The target was cytochrome c oxidase assembly factor 6 homolog, from Endopterygota.

Target sequence: MSFPSKEERLNCWGSRDKYWKCLDSKSETECKELRKQYEKFCSPQWVKHFDRKREYLKFKEKIEQEGDKSTINSPDDETNHQSKDIV

Starting binder sequence: QKKKISKDLLKEVLKLLKKIKQEKKELKKEMKKVLKKAEKSGEDPEDPDDLKELIIDYKETYKELVKTAYKALKKAGDEEAIEILKKFLDQIRQ

Predicted complex (target, then binder):
């Protein structure tokens, strides 16, 4: 098996998730202690990768929200966050 | 239509692709060291599976970012940004 153990994933990925959740509402400075825990449990290589992956996920989230808003504003969908076709 | 937004998105994508590529390159160097150490000792490489998984995940993140970027730029109709992205990808090939 080439996957990390369940225990390793719980520690590293769990601390990552807490840090990511903090960043959703606070600055990097305000989340500094959670960053230290994340760096403690995850290898430096995984930390770098997850940092880049978060940047990608935030970019994807922005695209999906802006696509909904700027393509055709909710004239016929349930809410403003609906997926829309872009012609 | 979304020209200003696609221009900003393109800049963000290019910056992120560059970071991902550089970090993947560093991982590949680390993998070479692990494999070379194993070759010298005549044993199986130490812990290569973690590095392999990391490299695979970088490749997937890179692919998804490129796919997402093209999709967004096509929706915006920004042919110039699409060409810029294409040239950039040719420059930094894995």
């Amino acid at each position: 098996m080439s996957f990390p153990s369940k225990e390793e994933r719980l520690n590293c990925w769990g601390s990552r998730d807490k840090y990511w959740k903090c960043l959703d509402s606070k600055s990097e400075t305000e989340c500094k202690e959670l960053r230290k825990q994340y760096e403690k449990f995850c290898s430096p290589q995984w930390v770098k990768h997850f940092d880049r992956k978060r940047e990608y996920l935030k970019f994807k989230e922005k695209i999906e929200q802006e696509g909904d808003k700027s393509t055709i504003n909710s004239p016929d969908d349930e809410t403003n966050h609906q997926s829309k076709d872009i012609v | 239509q979304k020209k200003k937004i696609s221009k900003d998105l393109l800049k963000e994508v290019l910056k992120l692709l560059k970071k991902i590529k550089q970090e993947k390159k560093e991982l590949k160097k680390e993998m070479k060291k692990v494999l070379k150490k194993a070759e010298k000792s005549g044993e199986d490489p130490e812990d290569p599976d973690d590095l392999k998984e990391l490299i695979i995940d970088y490749k997937e993140t890179y692919k998804e970012l490129v796919k997402t970027a093209y999709k967004a730029l096509k929706k915006a109709g920004d042919e110039e940004a699409i060409e810029i992205l294409k040239k950039f990808l040719d420059q930094i090939r894995q």

All structures and binding outcomes were computed predictions, not measurements.

The first trial swapped Val13→Ala in the binder's first helix, where valine had rested against target Phe59. The variant was predicted to outperform the parent sequence and replaced it. Alanine only grazed Phe59, but binder Leu16 now reached that ring, suggesting that the smaller side chain let the helix settle against it.

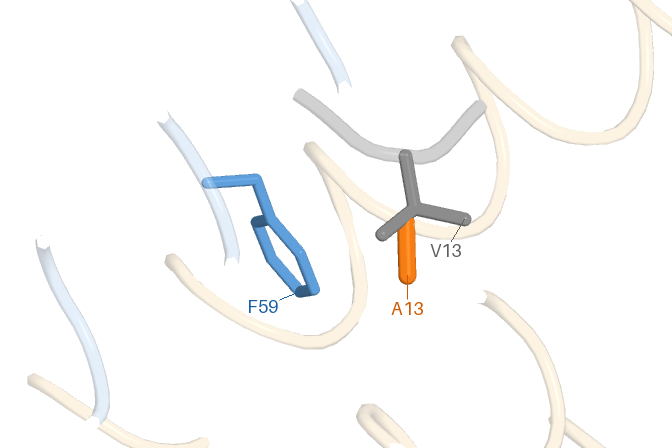
Val13→Ala beside target Phe59, with the old side chain in gray, the new one in orange and target residues in blue. These views use one predicted model apiece and draw its polar contacts as dashes; some don't hold up in repeat predictions, and the text doesn't count them.

The second trial combined Glu46→Lys, at a loop position that had brushed target Met1 and Phe3, with Glu53→Met, where a second-helix glutamate had paired with target Arg9 and leaned on Trp46. According to the model, binding was likely unaffected, and the parent sequence stayed. Binder Lys46 made no lasting contact, while Met53 retained target Trp46. The salt bridge to Arg9 therefore appeared dispensable in this combination.

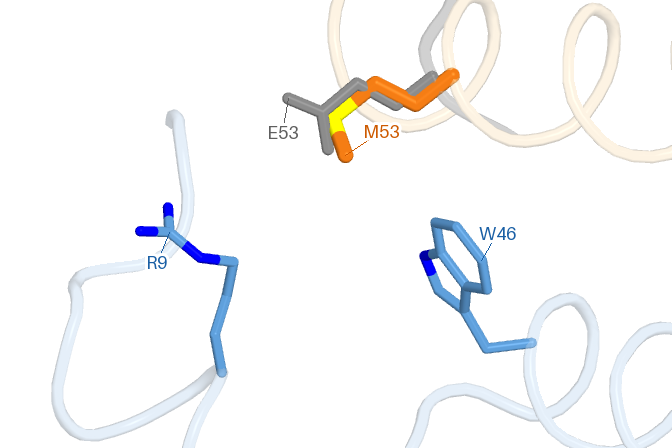
Glu53→Met with target Arg9 and Trp46.

The third trial swapped Leu54→Glu, removing a second-helix leucine seated against target Gln45, Trp46 and His49. This binder was predicted to bind far less strongly and was discarded. The glutamate hydrogen-bonded to target His49 and paired with Lys53, but the pose shifted and binder Asp50 lost target Pro4 and Trp46. The new polar contacts probably could not repay the cost of placing a charge against a largely aromatic patch.

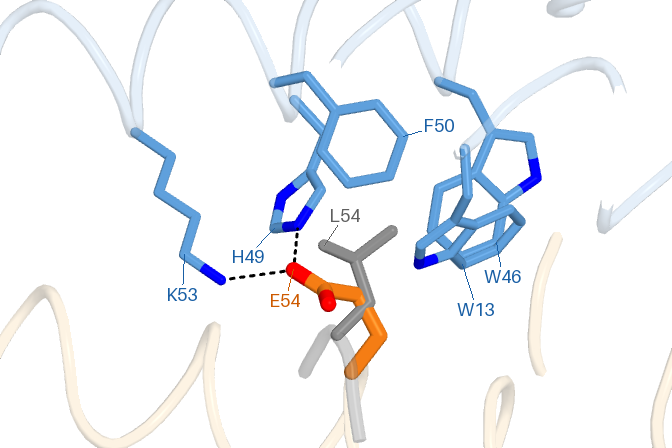
Leu54→Glu among target Trp13, Trp46, His49, Phe50 and Lys53.

The fourth trial paired Lys19→Gly with Thr68→Met. The first-helix lysine had lain along target Arg52 despite their like charges, and the second-helix threonine had hydrogen-bonded to target Tyr56 and touched Phe59 and Lys60. The change was computed to be about neutral and was not kept. In a shifted pose, the glycine backbone hydrogen-bonded to target Arg52 and methionine met Lys60 and Ile63, so gains may have offset losses.

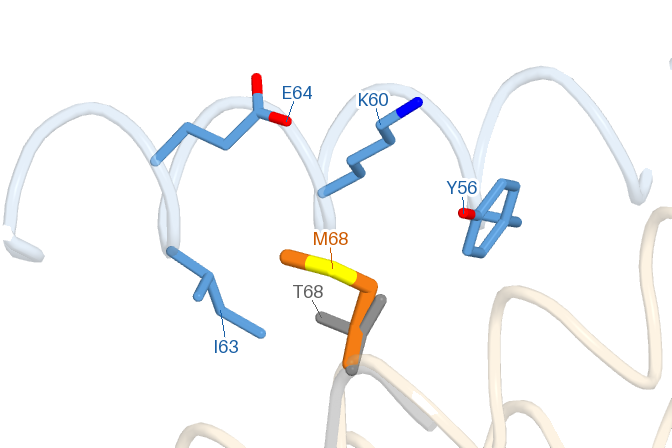
Thr68→Met with target Tyr56, Lys60, Ile63 and Glu64.

The fifth trial introduced Glu23→Gln and Glu46→Trp. Binder Glu23, in the first helix, had touched target Lys48 and formed a salt bridge with Arg52, while Glu46 had skimmed the target's N-terminus. Predicted engagement was comparable to that of the parent sequence, which remained in place. Glutamine hydrogen-bonded to target Arg52 and the Lys48 backbone, plausibly standing in for the charge pair, and the new tryptophan reached target Gln45.

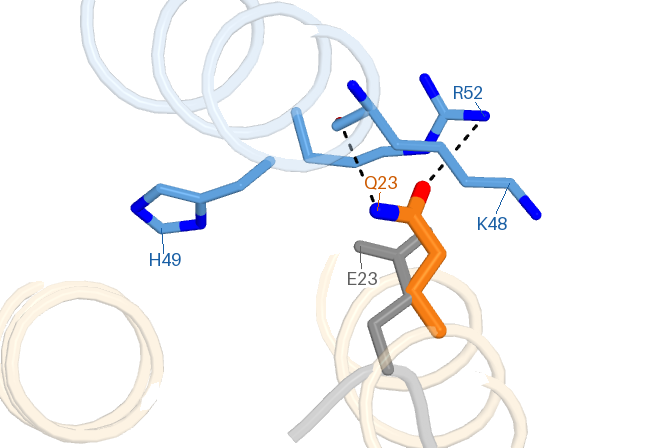
Glu23→Gln with target Lys48, His49 and Arg52.

The sixth trial made Asp50→Ser and Leu54→Ile in the second helix. Aspartate had touched target Phe3 and Pro4 and hydrogen-bonded to Trp46, and leucine had contacted Gln45, Trp46 and His49. Adding both swaps was expected to tighten binding, and they entered the parent sequence. Isoleucine kept leucine's partners, serine lightly touched Trp46, and binder Glu30 and Leu51 gained contact with target Gln45. A closer fit around Gln45 may have helped, although neither swap could be credited alone.

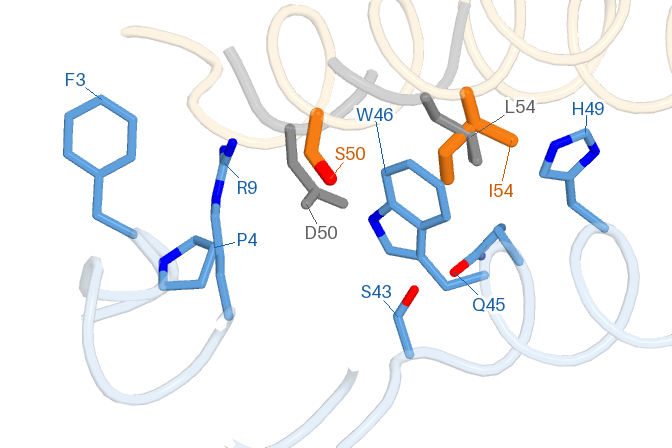
Leu54→Ile and Asp50→Ser with target Phe3, Pro4, Arg9, Ser43, Gln45, Trp46 and His49.

The seventh trial swapped Glu60→Phe at a second-helix position with no stable target contact. The variant was predicted to match the parent sequence and was set aside. Phenylalanine found no steady partner either, which probably explained why the added hydrophobic surface brought nothing.

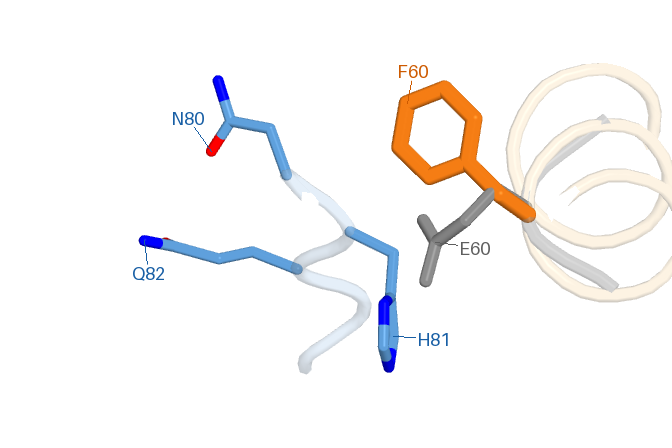
Glu60→Phe with target Asn80, His81 and Gln82.

The eighth trial combined Leu16→Asn with Glu46→Asp. The first-helix leucine had rested on target Glu55 and Phe59, and the loop glutamate had grazed Met1 and Ser2. The model indicated greatly diminished binding, and both swaps were dropped. Asparagine moved to target Tyr56 as the pose changed, binder Leu9 left target Phe59, and Asp46 had no steady contact. Because binder position 46 had tolerated very different residues, loss of the hydrophobic leucine was the likelier cause.

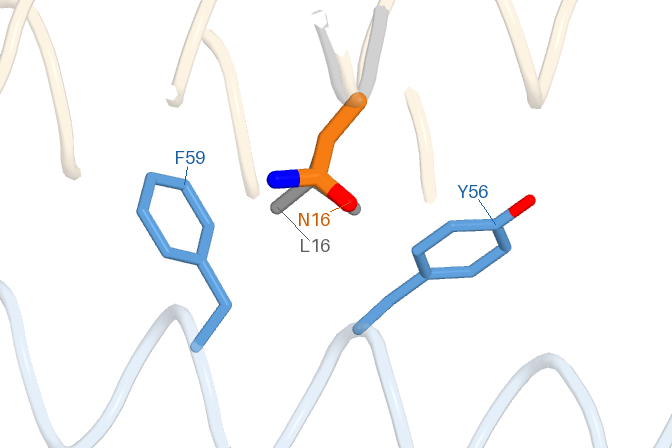
Leu16→Asn with target Tyr56 and Phe59.

The ninth trial introduced Glu26→His and Glu53→Asp. Binder Glu26, in the first helix, had paired with target Lys48, and Glu53 had engaged target Arg9 and Trp46. With these swaps, predicted binding was much weaker, and the parent sequence stood. Both salt bridges disappeared, and binder Glu23 exchanged its pairing with target Arg52 for Lys48. Since the Arg9 bridge had been expendable earlier, disruption around Lys48 and Arg52 was a plausible cause, though aspartate's poor helix propensity could also have contributed.

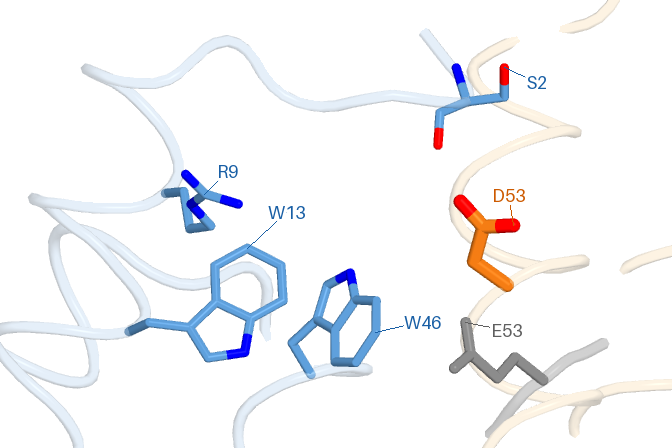
Glu53→Asp with target Ser2, Arg9, Trp13 and Trp46.

The tenth trial paired Ala13→Lys with Ser50→Asp, at binder positions that had contacted target Phe59 and, lightly, Trp46. The computed result was a far worse binder, which was rejected. No reliable bound arrangement emerged, so contacts could not be assigned. Aspartate had occupied position 50 in earlier designs, making a long, charged lysine crowding Phe59 the stronger suspect.

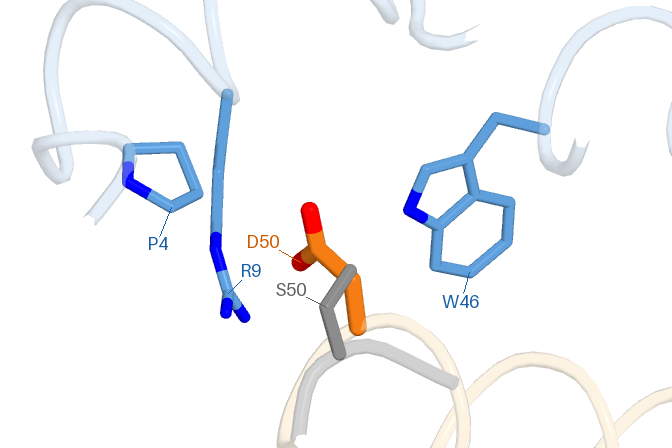
Ser50→Asp with target Pro4, Arg9 and Trp46, the variant overlaid on the parent sequence's pose.

The eleventh trial made Lys19→Arg and Glu64→Lys. Binder Lys19 had lain along target Arg52, and Glu64, in the second helix, had touched target Tyr56. Predicted engagement fell relative to the parent sequence, which was retained. Arginine paired with target Glu55 but remained near the like-charged Arg52 without packing against it, and Lys64 lost Tyr56. Either loss could have outweighed the new salt bridge.

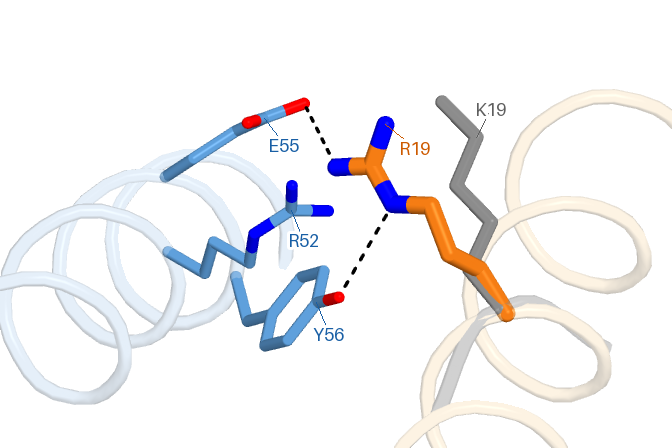
Lys19→Arg with target Arg52, Glu55 and Tyr56.

The twelfth trial combined Leu16→Ser with Lys19→Arg, replacing binder side chains that had rested on target Glu55 and Phe59, and on Arg52, respectively. The pair was expected to make binding far weaker and was not adopted. Serine still touched Phe59 and arginine reached target Glu55 and Tyr56, but the pose moved and binder Glu23 and Glu26 lost their contacts with target Lys48. As with asparagine, a polar residue at binder position 16 seemed a poor substitute for leucine, although arginine may have shared responsibility.

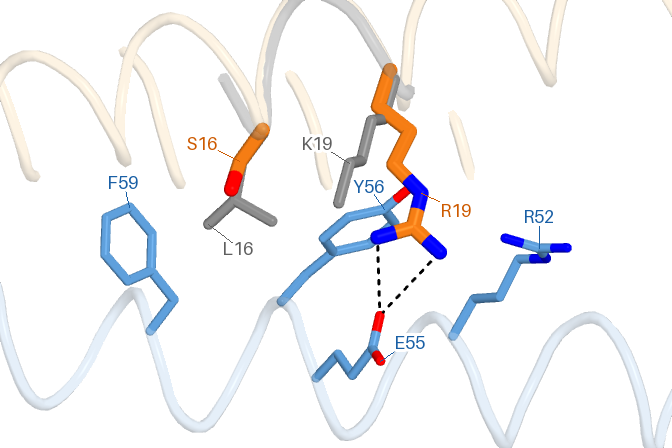
Lys19→Arg and Leu16→Ser with target Arg52, Glu55, Tyr56 and Phe59.

The thirteenth trial introduced Ile54→Tyr and Glu64→Thr. Isoleucine had sat against target Gln45, Trp46 and His49, and glutamate against Tyr56. The parent sequence was predicted to remain the better binder by a wide margin and was kept. Tyrosine retained isoleucine's partners, but threonine lost Tyr56, the pose shifted, and binder Lys19 and Ile20 came off target Arg52. The bulky ring may have displaced the binder, though its effect was not isolated.

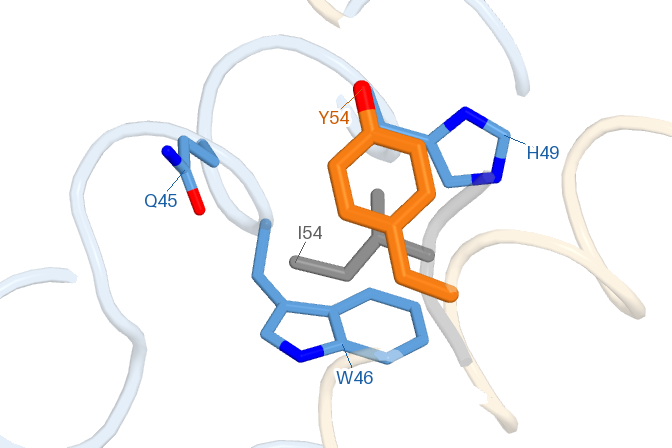
Ile54→Tyr with target Gln45, Trp46 and His49.

The fourteenth trial paired Leu9→Tyr in the first helix with Tyr58→Gln in the second. Leucine had contacted target Phe59 and Ile63, and tyrosine had contacted target His49. According to the model, the swaps likely enhanced binding, and both joined the parent sequence. Binder Tyr9 preserved the hydrophobic contacts and added a hydrogen bond to target Glu66, while Gln58 kept His49 and binder Asp47 reached target Phe3. The added hydrogen bond was a plausible benefit, but neither swap was tried separately.

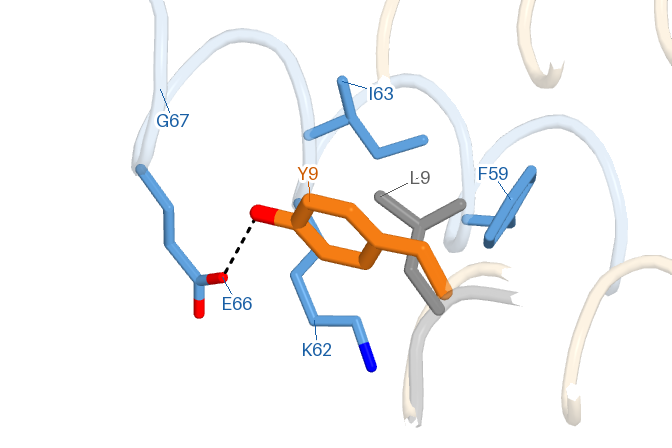
Leu9→Tyr with target Phe59, Lys62, Ile63, Glu66 and Gly67.

The fifteenth trial swapped Lys19→Gly alone. In this parent sequence, the lysine both lay along target Arg52 and paired with Glu55. The glycine variant was predicted to bind much less strongly and was discarded. Its backbone hydrogen-bonded to Arg52, but the packing and salt bridge vanished. These contacts apparently outweighed the nearby like charge. Glycine's neutral result in the fourth trial may have reflected compensation by binder Met68, or a parent sequence that had no Glu55 bridge to lose.

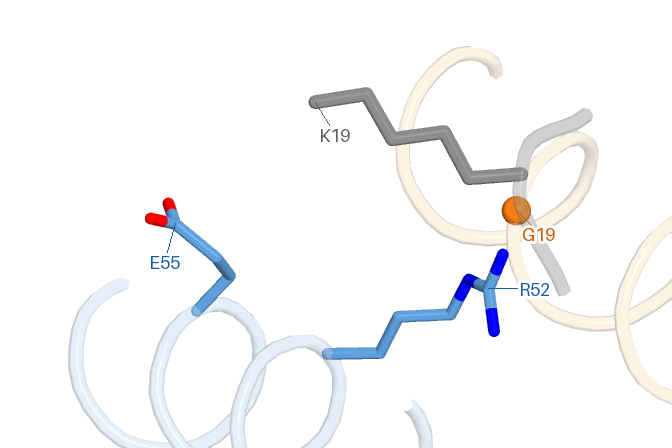
Lys19→Gly with target Arg52 and Glu55.

The sixteenth trial swapped Asp49→Glu at a second-helix position lacking any steady target contact. The change was computed to be about neutral, leaving the parent sequence in place. Glutamate also stayed clear of the target, consistent with a position outside the interface.

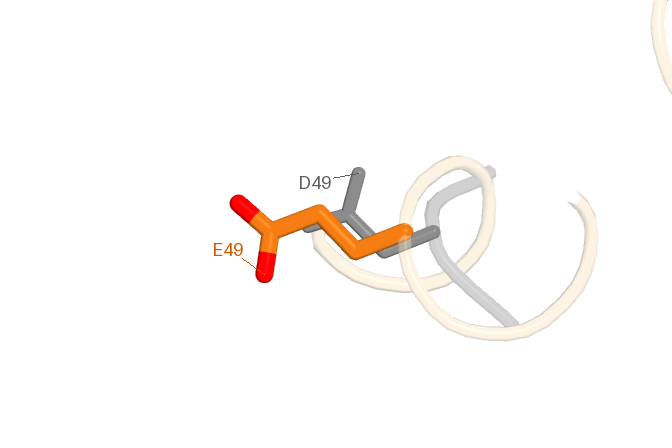
Asp49→Glu, with no target residue close enough to be drawn.

The best design overall came from the fourteenth trial and carried Leu9→Tyr, Val13→Ala, Asp50→Ser, Leu54→Ile and Tyr58→Gln. Its interface was confidently modelled, and its predicted binding far exceeded that of the starting binder.

Final binder sequence: QKKKISKDYLKEALKLLKKIKQEKKELKKEMKKVLKKAEKSGEDPEDPDSLKEIIIDQKETYKELVKTAYKALKKAGDEEAIEILKKFLDQIRQ

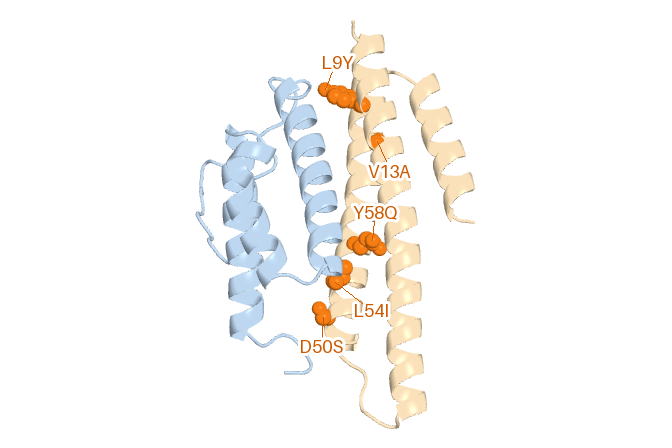
The whole final complex, with the target in pale blue, the binder in pale orange and side chains that differ from the start as orange spheres.

Overall, the predictions favored a binder that covered two aromatic patches on the target and complemented the charges between them. Around target Phe59 and Ile63, they favored a small residue at binder position 13, a hydrophobic leucine at 16, and a tyrosine at 9 able to reach target Glu66. Against target Gln45, Trp46 and His49, they favored a medium-sized aliphatic residue at binder position 54, with serine at 50 and glutamine at 58 in the best design. Between the patches, the preferred arrangement kept binder Lys19 along target Arg52 and paired with Glu55, an acid or amide at binder position 23 facing target Arg52, and binder Glu26 opposite target Lys48. Binder Glu64 stayed against target Tyr56.

The predictions argued against a charge at binder position 54 and, in the improved design, glycine at 19. Less certainly, because the swaps came in pairs, they disfavored a large charged residue at 13, polar residues at 16, a bulky ring at 54, and loss of the glutamates at 26 and 64. Swaps at binder positions 49 and 60, which lacked steady target contacts, offered no predicted gain.